We start with an 82-residue minibinder that lays its first helix across the target, a DUF1963 domain-containing protein from Bacillus.

The target's sequence: MEIDQIKNILRKRATIFQTGGKRPDLSINESWIGKIPYSLPNETYPIDRYQDKMYATMMINLTQIPFVPEAVKDMKAIAIFLSPNFAKDLSNLSGNFCIREYDSLEELVPNEMSLKFPNLKPFPLIPRLVTDEFPQWDTEDFPNNMQDGILELENTIDIDYYEDIFEENHYIHKLGGYASFAQSGIQWPAGYEFIFQITDDPKAHLKIIHGGGIYFAKNSKTNDWIAHCDFL

The starting binder: DAMGRFLRRLQYRVRLFIEFMKYDDDFSEDEKKLFRELDQAIEDGDPRRALAIMREIFRKYPDAPRYLYDMLPELERLIAQQ

Modelled complex:
Amino acid sequence: MEIDQIKNILRKRATIFQTGGKRPDLSINESWIGKIPYSLPNETYPIDRYQDKMYATMMINLTQIPFVPEAVKDMKAIAIFLSPNFAKDLSNLSGNFCIREYDSLEELVPNEMSLKFPNLKPFPLIPRLVTDEFPQWDTEDFPNNMQDGILELENTIDIDYYEDIFEENHYIHKLGGYASFAQSGIQWPAGYEFIFQITDDPKAHLKIIHGGGIYFAKNSKTNDWIAHCDFL
Amino acid sequence: DAMGRFLRRLQYRVRLFIEFMKYDDDFSEDEKKLFRELDQAIEDGDPRRALAIMREIFRKYPDAPRYLYDMLPELERLIAQQ
């Protein structure tokens, strides 16, 4: 297998989200960190497994961004909530996050949810396309069918994954691409694939422990979500 | 070779942490300097100097990234094989 064939198999697109840097337009088309400006009528805050209201963390509009993964292509928006207690058990985030998917923008009303982490500052998010996402070497979710072939090639023609194959992996709020694990990561359970990550965000004052991230995977058959968190 | 590949993996993680240190006011200039020196030792292909700097970082800054600490035994093993 040639280097260019490997790169074509591994390369993924993503939408990354820059925090701030423009004046808010305040329309439903705008994505946000630090608040969820639109929800369905009579929607309430999700409750974590400690019986506390979850914090409104992000809302992503999917209709006006350059890349959307297949698993959420039929959705118009995603709202992301994190438990104020999520760090109490980082080995199991079940019941400590909530992702709401919306298949219609016109049904959403300006029922702002702004209960948030105390220091988190709200900003609009600016979407940008990235085209050359590659997996980090030796993470648990590295495509298993590729790793042995790459190792064989490295031994026969003296190449290096990071010099000759890898191009980028963005450590930023990101839809698609590959998780940018701070540690070795996890192998997602069968049927789940990585969809979205929230990272440490100095501008918005969002601290994921210590330079970390929360990585979300979806099972498209069951529509279930799971999360993983790590940090530097 | 195996050492060269390991050094590139280590460098990726070192540079990730250097980037994080730019945005956090809690890091001293001495700590930032040690990580920059580690990056340079790796870039120079000098695994013994990289090991010495890693040991100094872990001695002075016990809260340095756990992933770097976990990579130390493999570096020691590869050096022993040279």

Every structure and binding change here is a computational prediction, not an observation.

Early in that helix, the binder's R5 and R8 form salt bridges with the target's E154 and E163, while R9 and Y12 lean on target aromatic rings. The binder's R13 hydrogen-bonds to the backbone of a target loop. Further along, the binder's F17 and F20 gather around target L232, and its Y67, in the fourth helix, meets target Q183.

Our first step is R9L, and its predicted affinity is far lower than the starting design's. The arginine lies against the target's W137 and Y162; with leucine, no reliable bound arrangement emerges. Probably these rings suit a long, positively charged side chain, and hydrophobicity alone is no substitute.

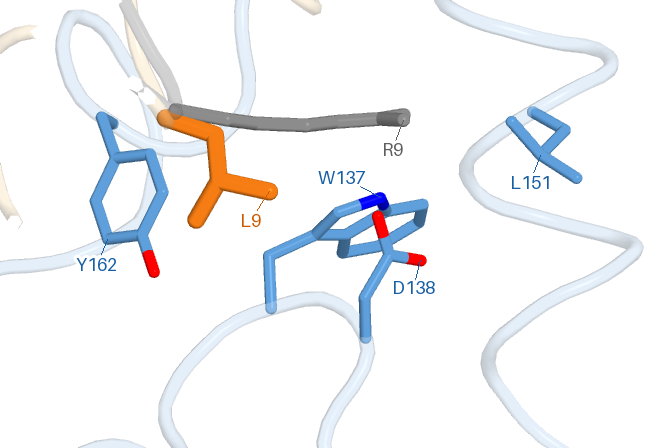
R9L laid onto the earlier pose near target W137 and Y162, with the old side chain gray, the new one orange and target residues blue. Each close-up shows one of several predicted models, with close polar atoms joined by dashes; the description keeps to bonds found in a majority of the models.

Next door, R8L is a large step backward in modelled binding. R8 rests against the target's acidic D160 and E163, pairing its charge with the latter. Leucine cannot make that salt bridge, which may be why the binder can no longer be placed with confidence.

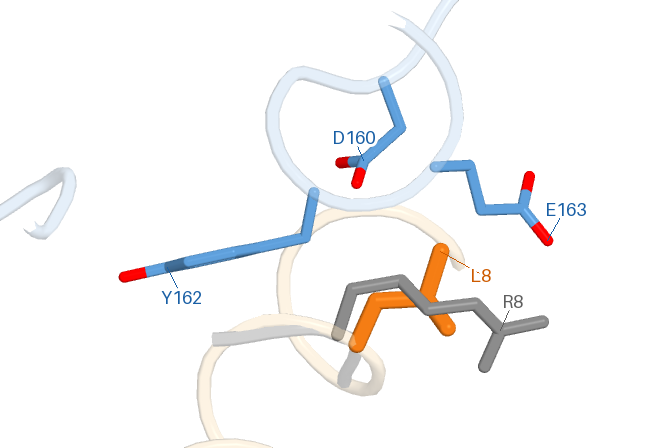
R8L beside target D160, Y162 and E163.

Incorporating R66Q is expected to boost affinity. In the fourth helix, both arginine and glutamine only graze the target's Q183, so the contacts don't explain the gain. We carry R66Q forward in the best design so far.

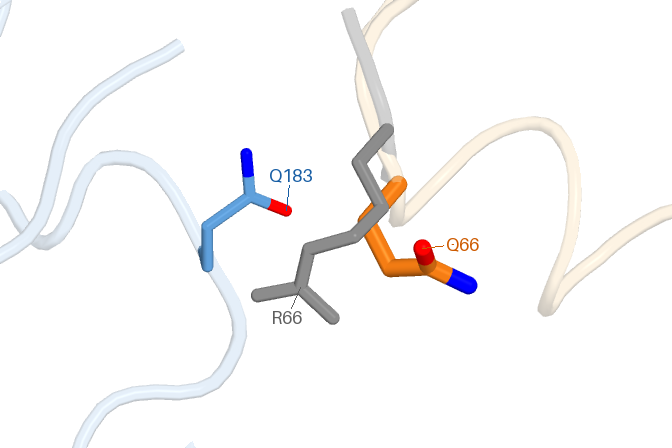
R66Q beside target Q183.

For D1E+R13A, the predicted call is much worse. Beforehand, the binder's D1 hydrogen-bonds through its backbone to target D158, while R13 pairs with target D138 and bonds to the backbone of F181 and Q183. Afterward, there is no dependable pose. Losing the arginine's polar network seems the likelier cause, but the two edits aren't separated.

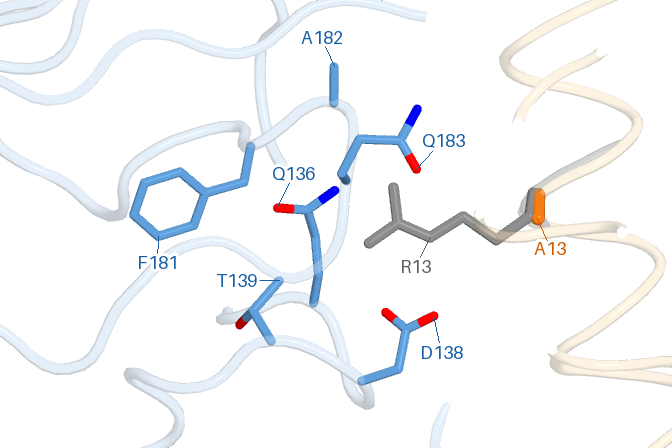
R13A laid onto the earlier pose, near target D138, F181 and Q183.

With F20Y, computed affinity is lower than that of the best design so far. Either ring, late in the first helix, touches the target's H210, G211 and L232, and tyrosine adds a hydrogen bond to G211's backbone. Elsewhere, binder D26 gains a salt bridge to target K207, and binder R5 leaves target D160. Perhaps accommodating the hydroxyl costs more than its bond repays.

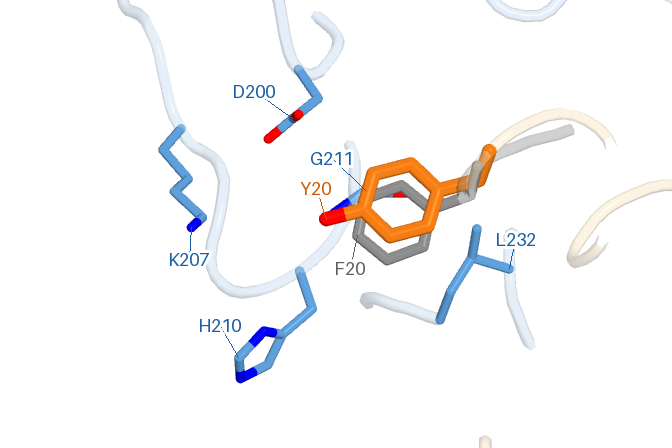
F20Y among target H210, G211 and L232.

In terms of predicted binding, Y12L is a major setback. The tyrosine, midway along the first helix, nestles against the target's Q136, Y162 and F166, whereas the leucine variant finds no convincing placement. This aromatic patch seems to prefer a broad ring.

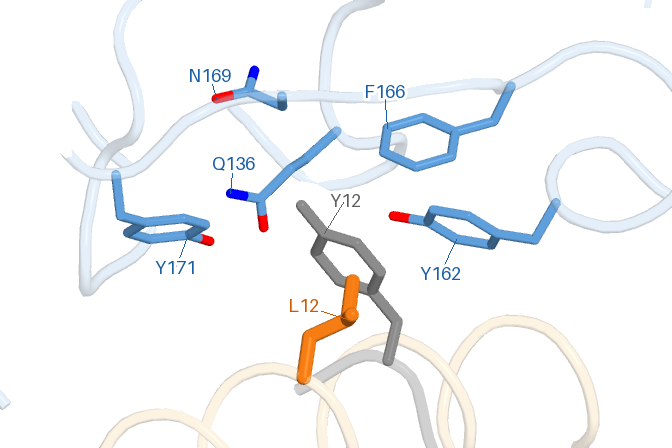
Y12L near target Q136, Y162 and F166.

Bringing in F17S is predicted to raise affinity. Serine still touches the target's L232. Meanwhile binder Y12 gains a hydrogen bond to target Q136, binder F20 trades target H210 for Y171 and A182, and binder R5 loses its bond to target N155. A smaller residue may let the helix settle differently. We keep F17S.

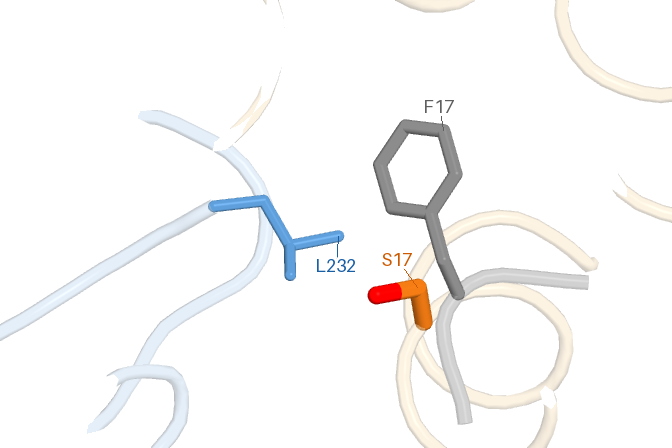
F17S beside target L232.

On F20L+D24N, the computed verdict is better. Leucine keeps the target's Y171, A182 and L232, though not G211. In the binder loop that follows, D24 pairs with target K207 but sits near the like charge of target D200; asparagine gives up the salt bridge and hydrogen-bonds to D200. Relief of repulsion is plausible, though neither edit can be credited alone. Both stay.

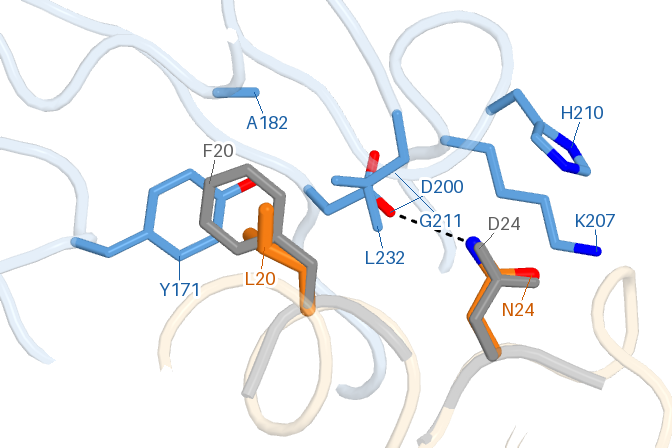
F20L+D24N with target Y171, A182, D200, K207 and L232.

The reversal Q66R has about the same predicted affinity as the best design so far. Glutamine's backbone now hydrogen-bonds to target Q183, which arginine merely brushes. Binder R13 gains packing against Q183, while binder L20 loses target A182. Glutamine's earlier advantage apparently depends on context. We stay with Q66.

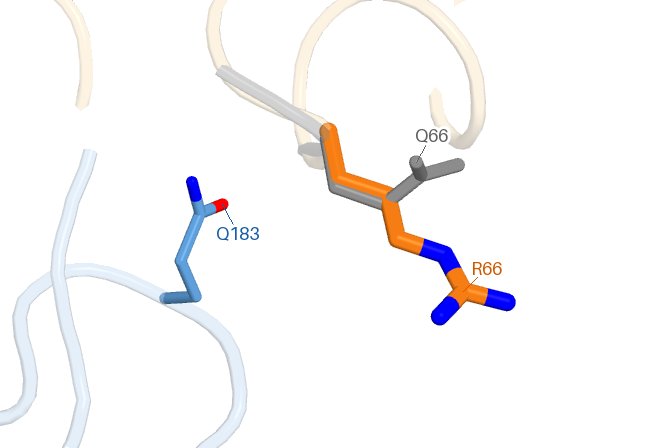
Q66R next to target Q183.

At the same position, Q66S is neither a clear gain nor a loss in modelled binding. Serine retains the backbone bond to target Q183 and adds further hydrogen bonding to it, possibly worth little in competition with water. Again Q66 remains.

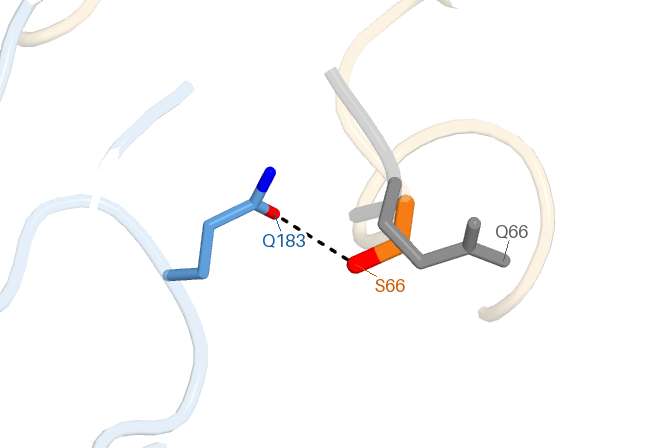
Q66S next to target Q183.

Introducing R5N is expected to leave affinity essentially unchanged. Arginine's salt bridge with target E154, and its packing there and on D160, give way to a hydrogen bond to E154. Binder R13 also loses a bond to target Q136. That salt bridge looks dispensable, but the edit isn't adopted.

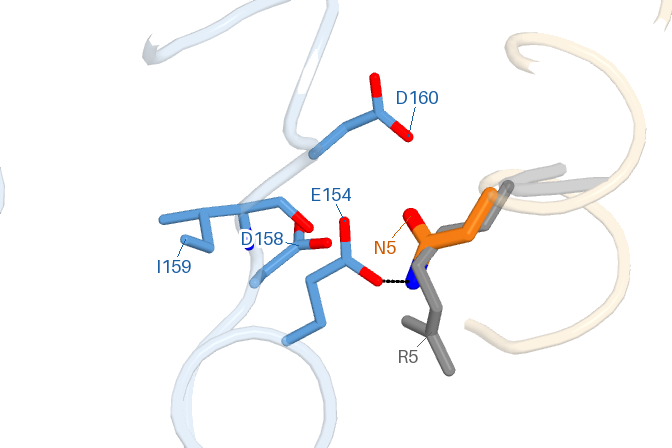
R5N near target E154, D158 and D160.

For Y12I, the prediction is worse. Isoleucine holds on to the target's Y162 but loses F166 and Q136, hydrogen bond included. Binder R8 shifts from target D160 to Y162, and the binder's L20 and N24 lose target A182 and D200, respectively. As with leucine, a branched aliphatic side chain seems unable to span the patch.

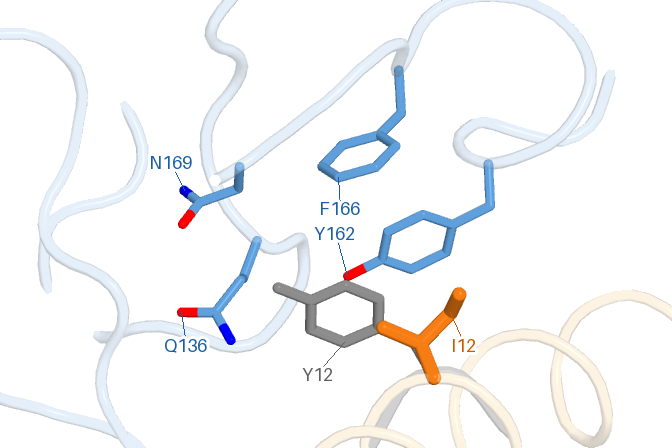
Y12I near target Q136, Y162 and F166.

The R9Y+P65V variant's computed affinity falls below that of the best design so far. Tyrosine keeps the target's W137 and Y162 and adds Y161, but forfeits the salt bridge R9 now makes with target E154. In a binder loop, valine touches target L232 just as proline does. The lost charge could be responsible, or a looser loop; this step can't tell us which.

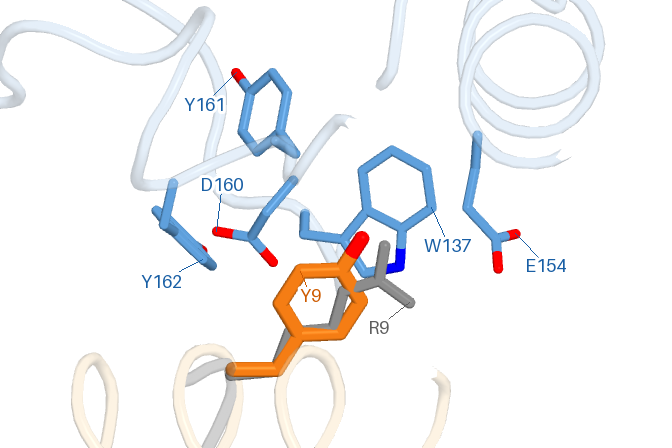
R9Y among target W137, E154, Y161 and Y162.

In predicted binding, L20I is an improvement. Isoleucine retains the target's Y171, A182 and L232 and also reaches G211, which binder F27 now touches too. The two side chains are the same size, so the position of the branch probably gives a snugger fit. L20I joins the best design so far.

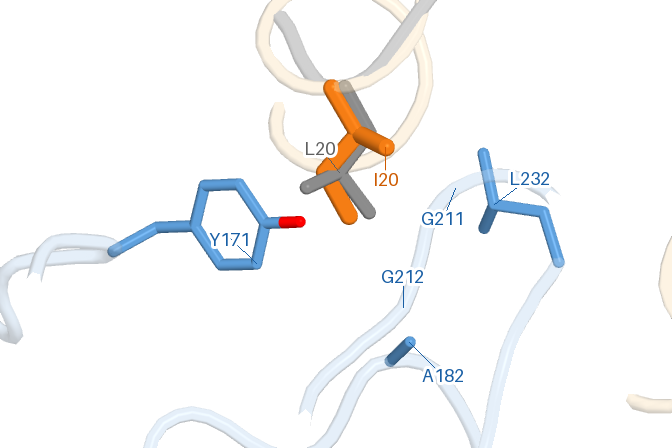
L20I among target Y171, A182, G211 and L232.

Incorporating R5K is not expected to alter affinity appreciably. Arginine here forms salt bridges with the target's E154 and D158 and touches D160; lysine simply lies against E154 and bonds to its backbone. Like asparagine, it suggests a tolerant position. We retain R5.

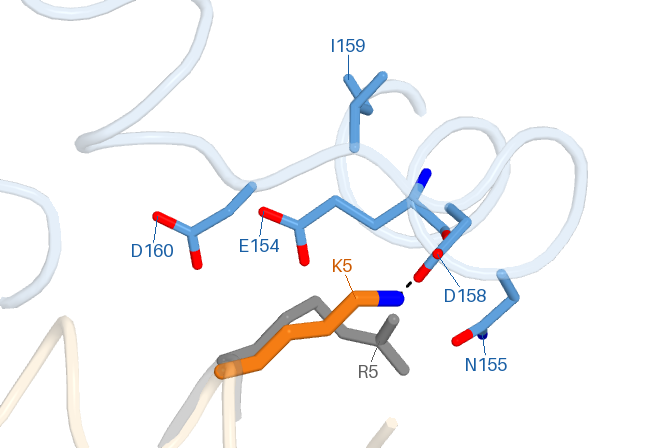
R5K near target E154, D158 and D160.

For R13Q+Y23R, the modelled call is worse. Glutamine keeps a hydrogen bond to target Q136 and finds the backbone of A182, but loses the D138 salt bridge and the bonds to F181 and Q183. In the binder's loop, R23 maintains contact with target P202 and adds packing and a backbone bond at Y171. The binder's Y12 loses its bond to target Q136, and its D26 and F27 lose packing on target K207 and G211. Suspicion again falls on losing R13, although that edit isn't isolated.

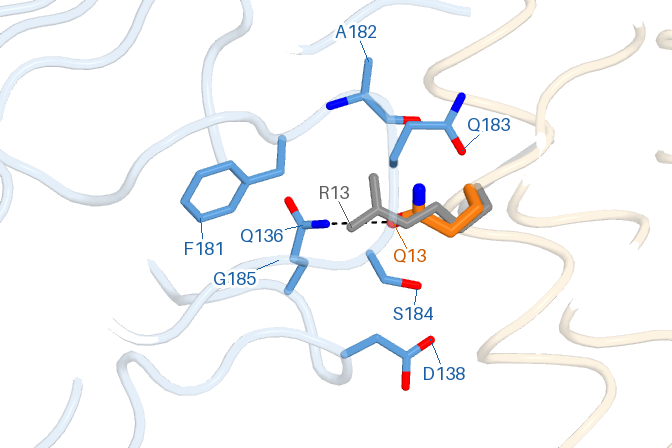
R13Q near target Q136, D138, F181, A182 and Q183.

The best design overall therefore carries F17S+F20I+D24N+R66Q. It is predicted to bind far better than the start, with a confidently modelled interface.

Its sequence: DAMGRFLRRLQYRVRLSIEIMKYNDDFSEDEKKLFRELDQAIEDGDPRRALAIMREIFRKYPDAPQYLYDMLPELERLIAQQ

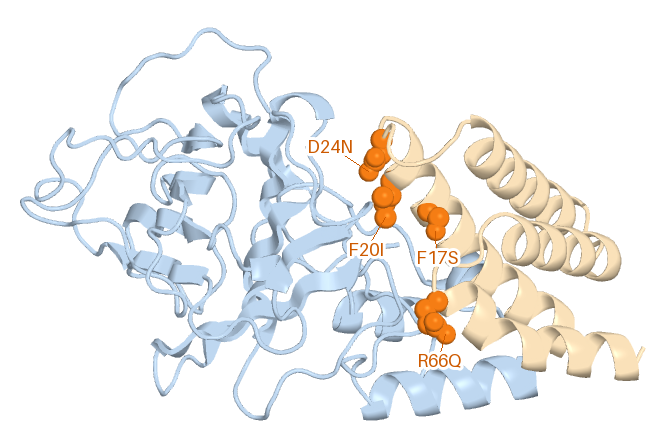
The final complex, with the target pale blue, the binder pale orange and side chains that differ from the start as orange spheres.

So what does this target want? The predictions favor a first helix with arginine at position 8 for the target's D160 and E163, arginine at 9 for its W137, Y162 and E154, and tyrosine at 12 to span its Q136, Y162 and F166. They also point to arginine at 13, linking target D138 with the nearby loop backbone, though that evidence comes from paired edits.

Further along the binder, they favor a small serine at 17, isoleucine at 20 against target Y171, A182, G211 and L232, and possibly a neutral amide at 24 beside target D200. Binder positions 5 and 66 accept several polar side chains. What the predictions discourage is trading the binder's R8, R9 or Y12 for aliphatic residues, putting tyrosine at 20, or assuming that an added hydrogen bond means a better design.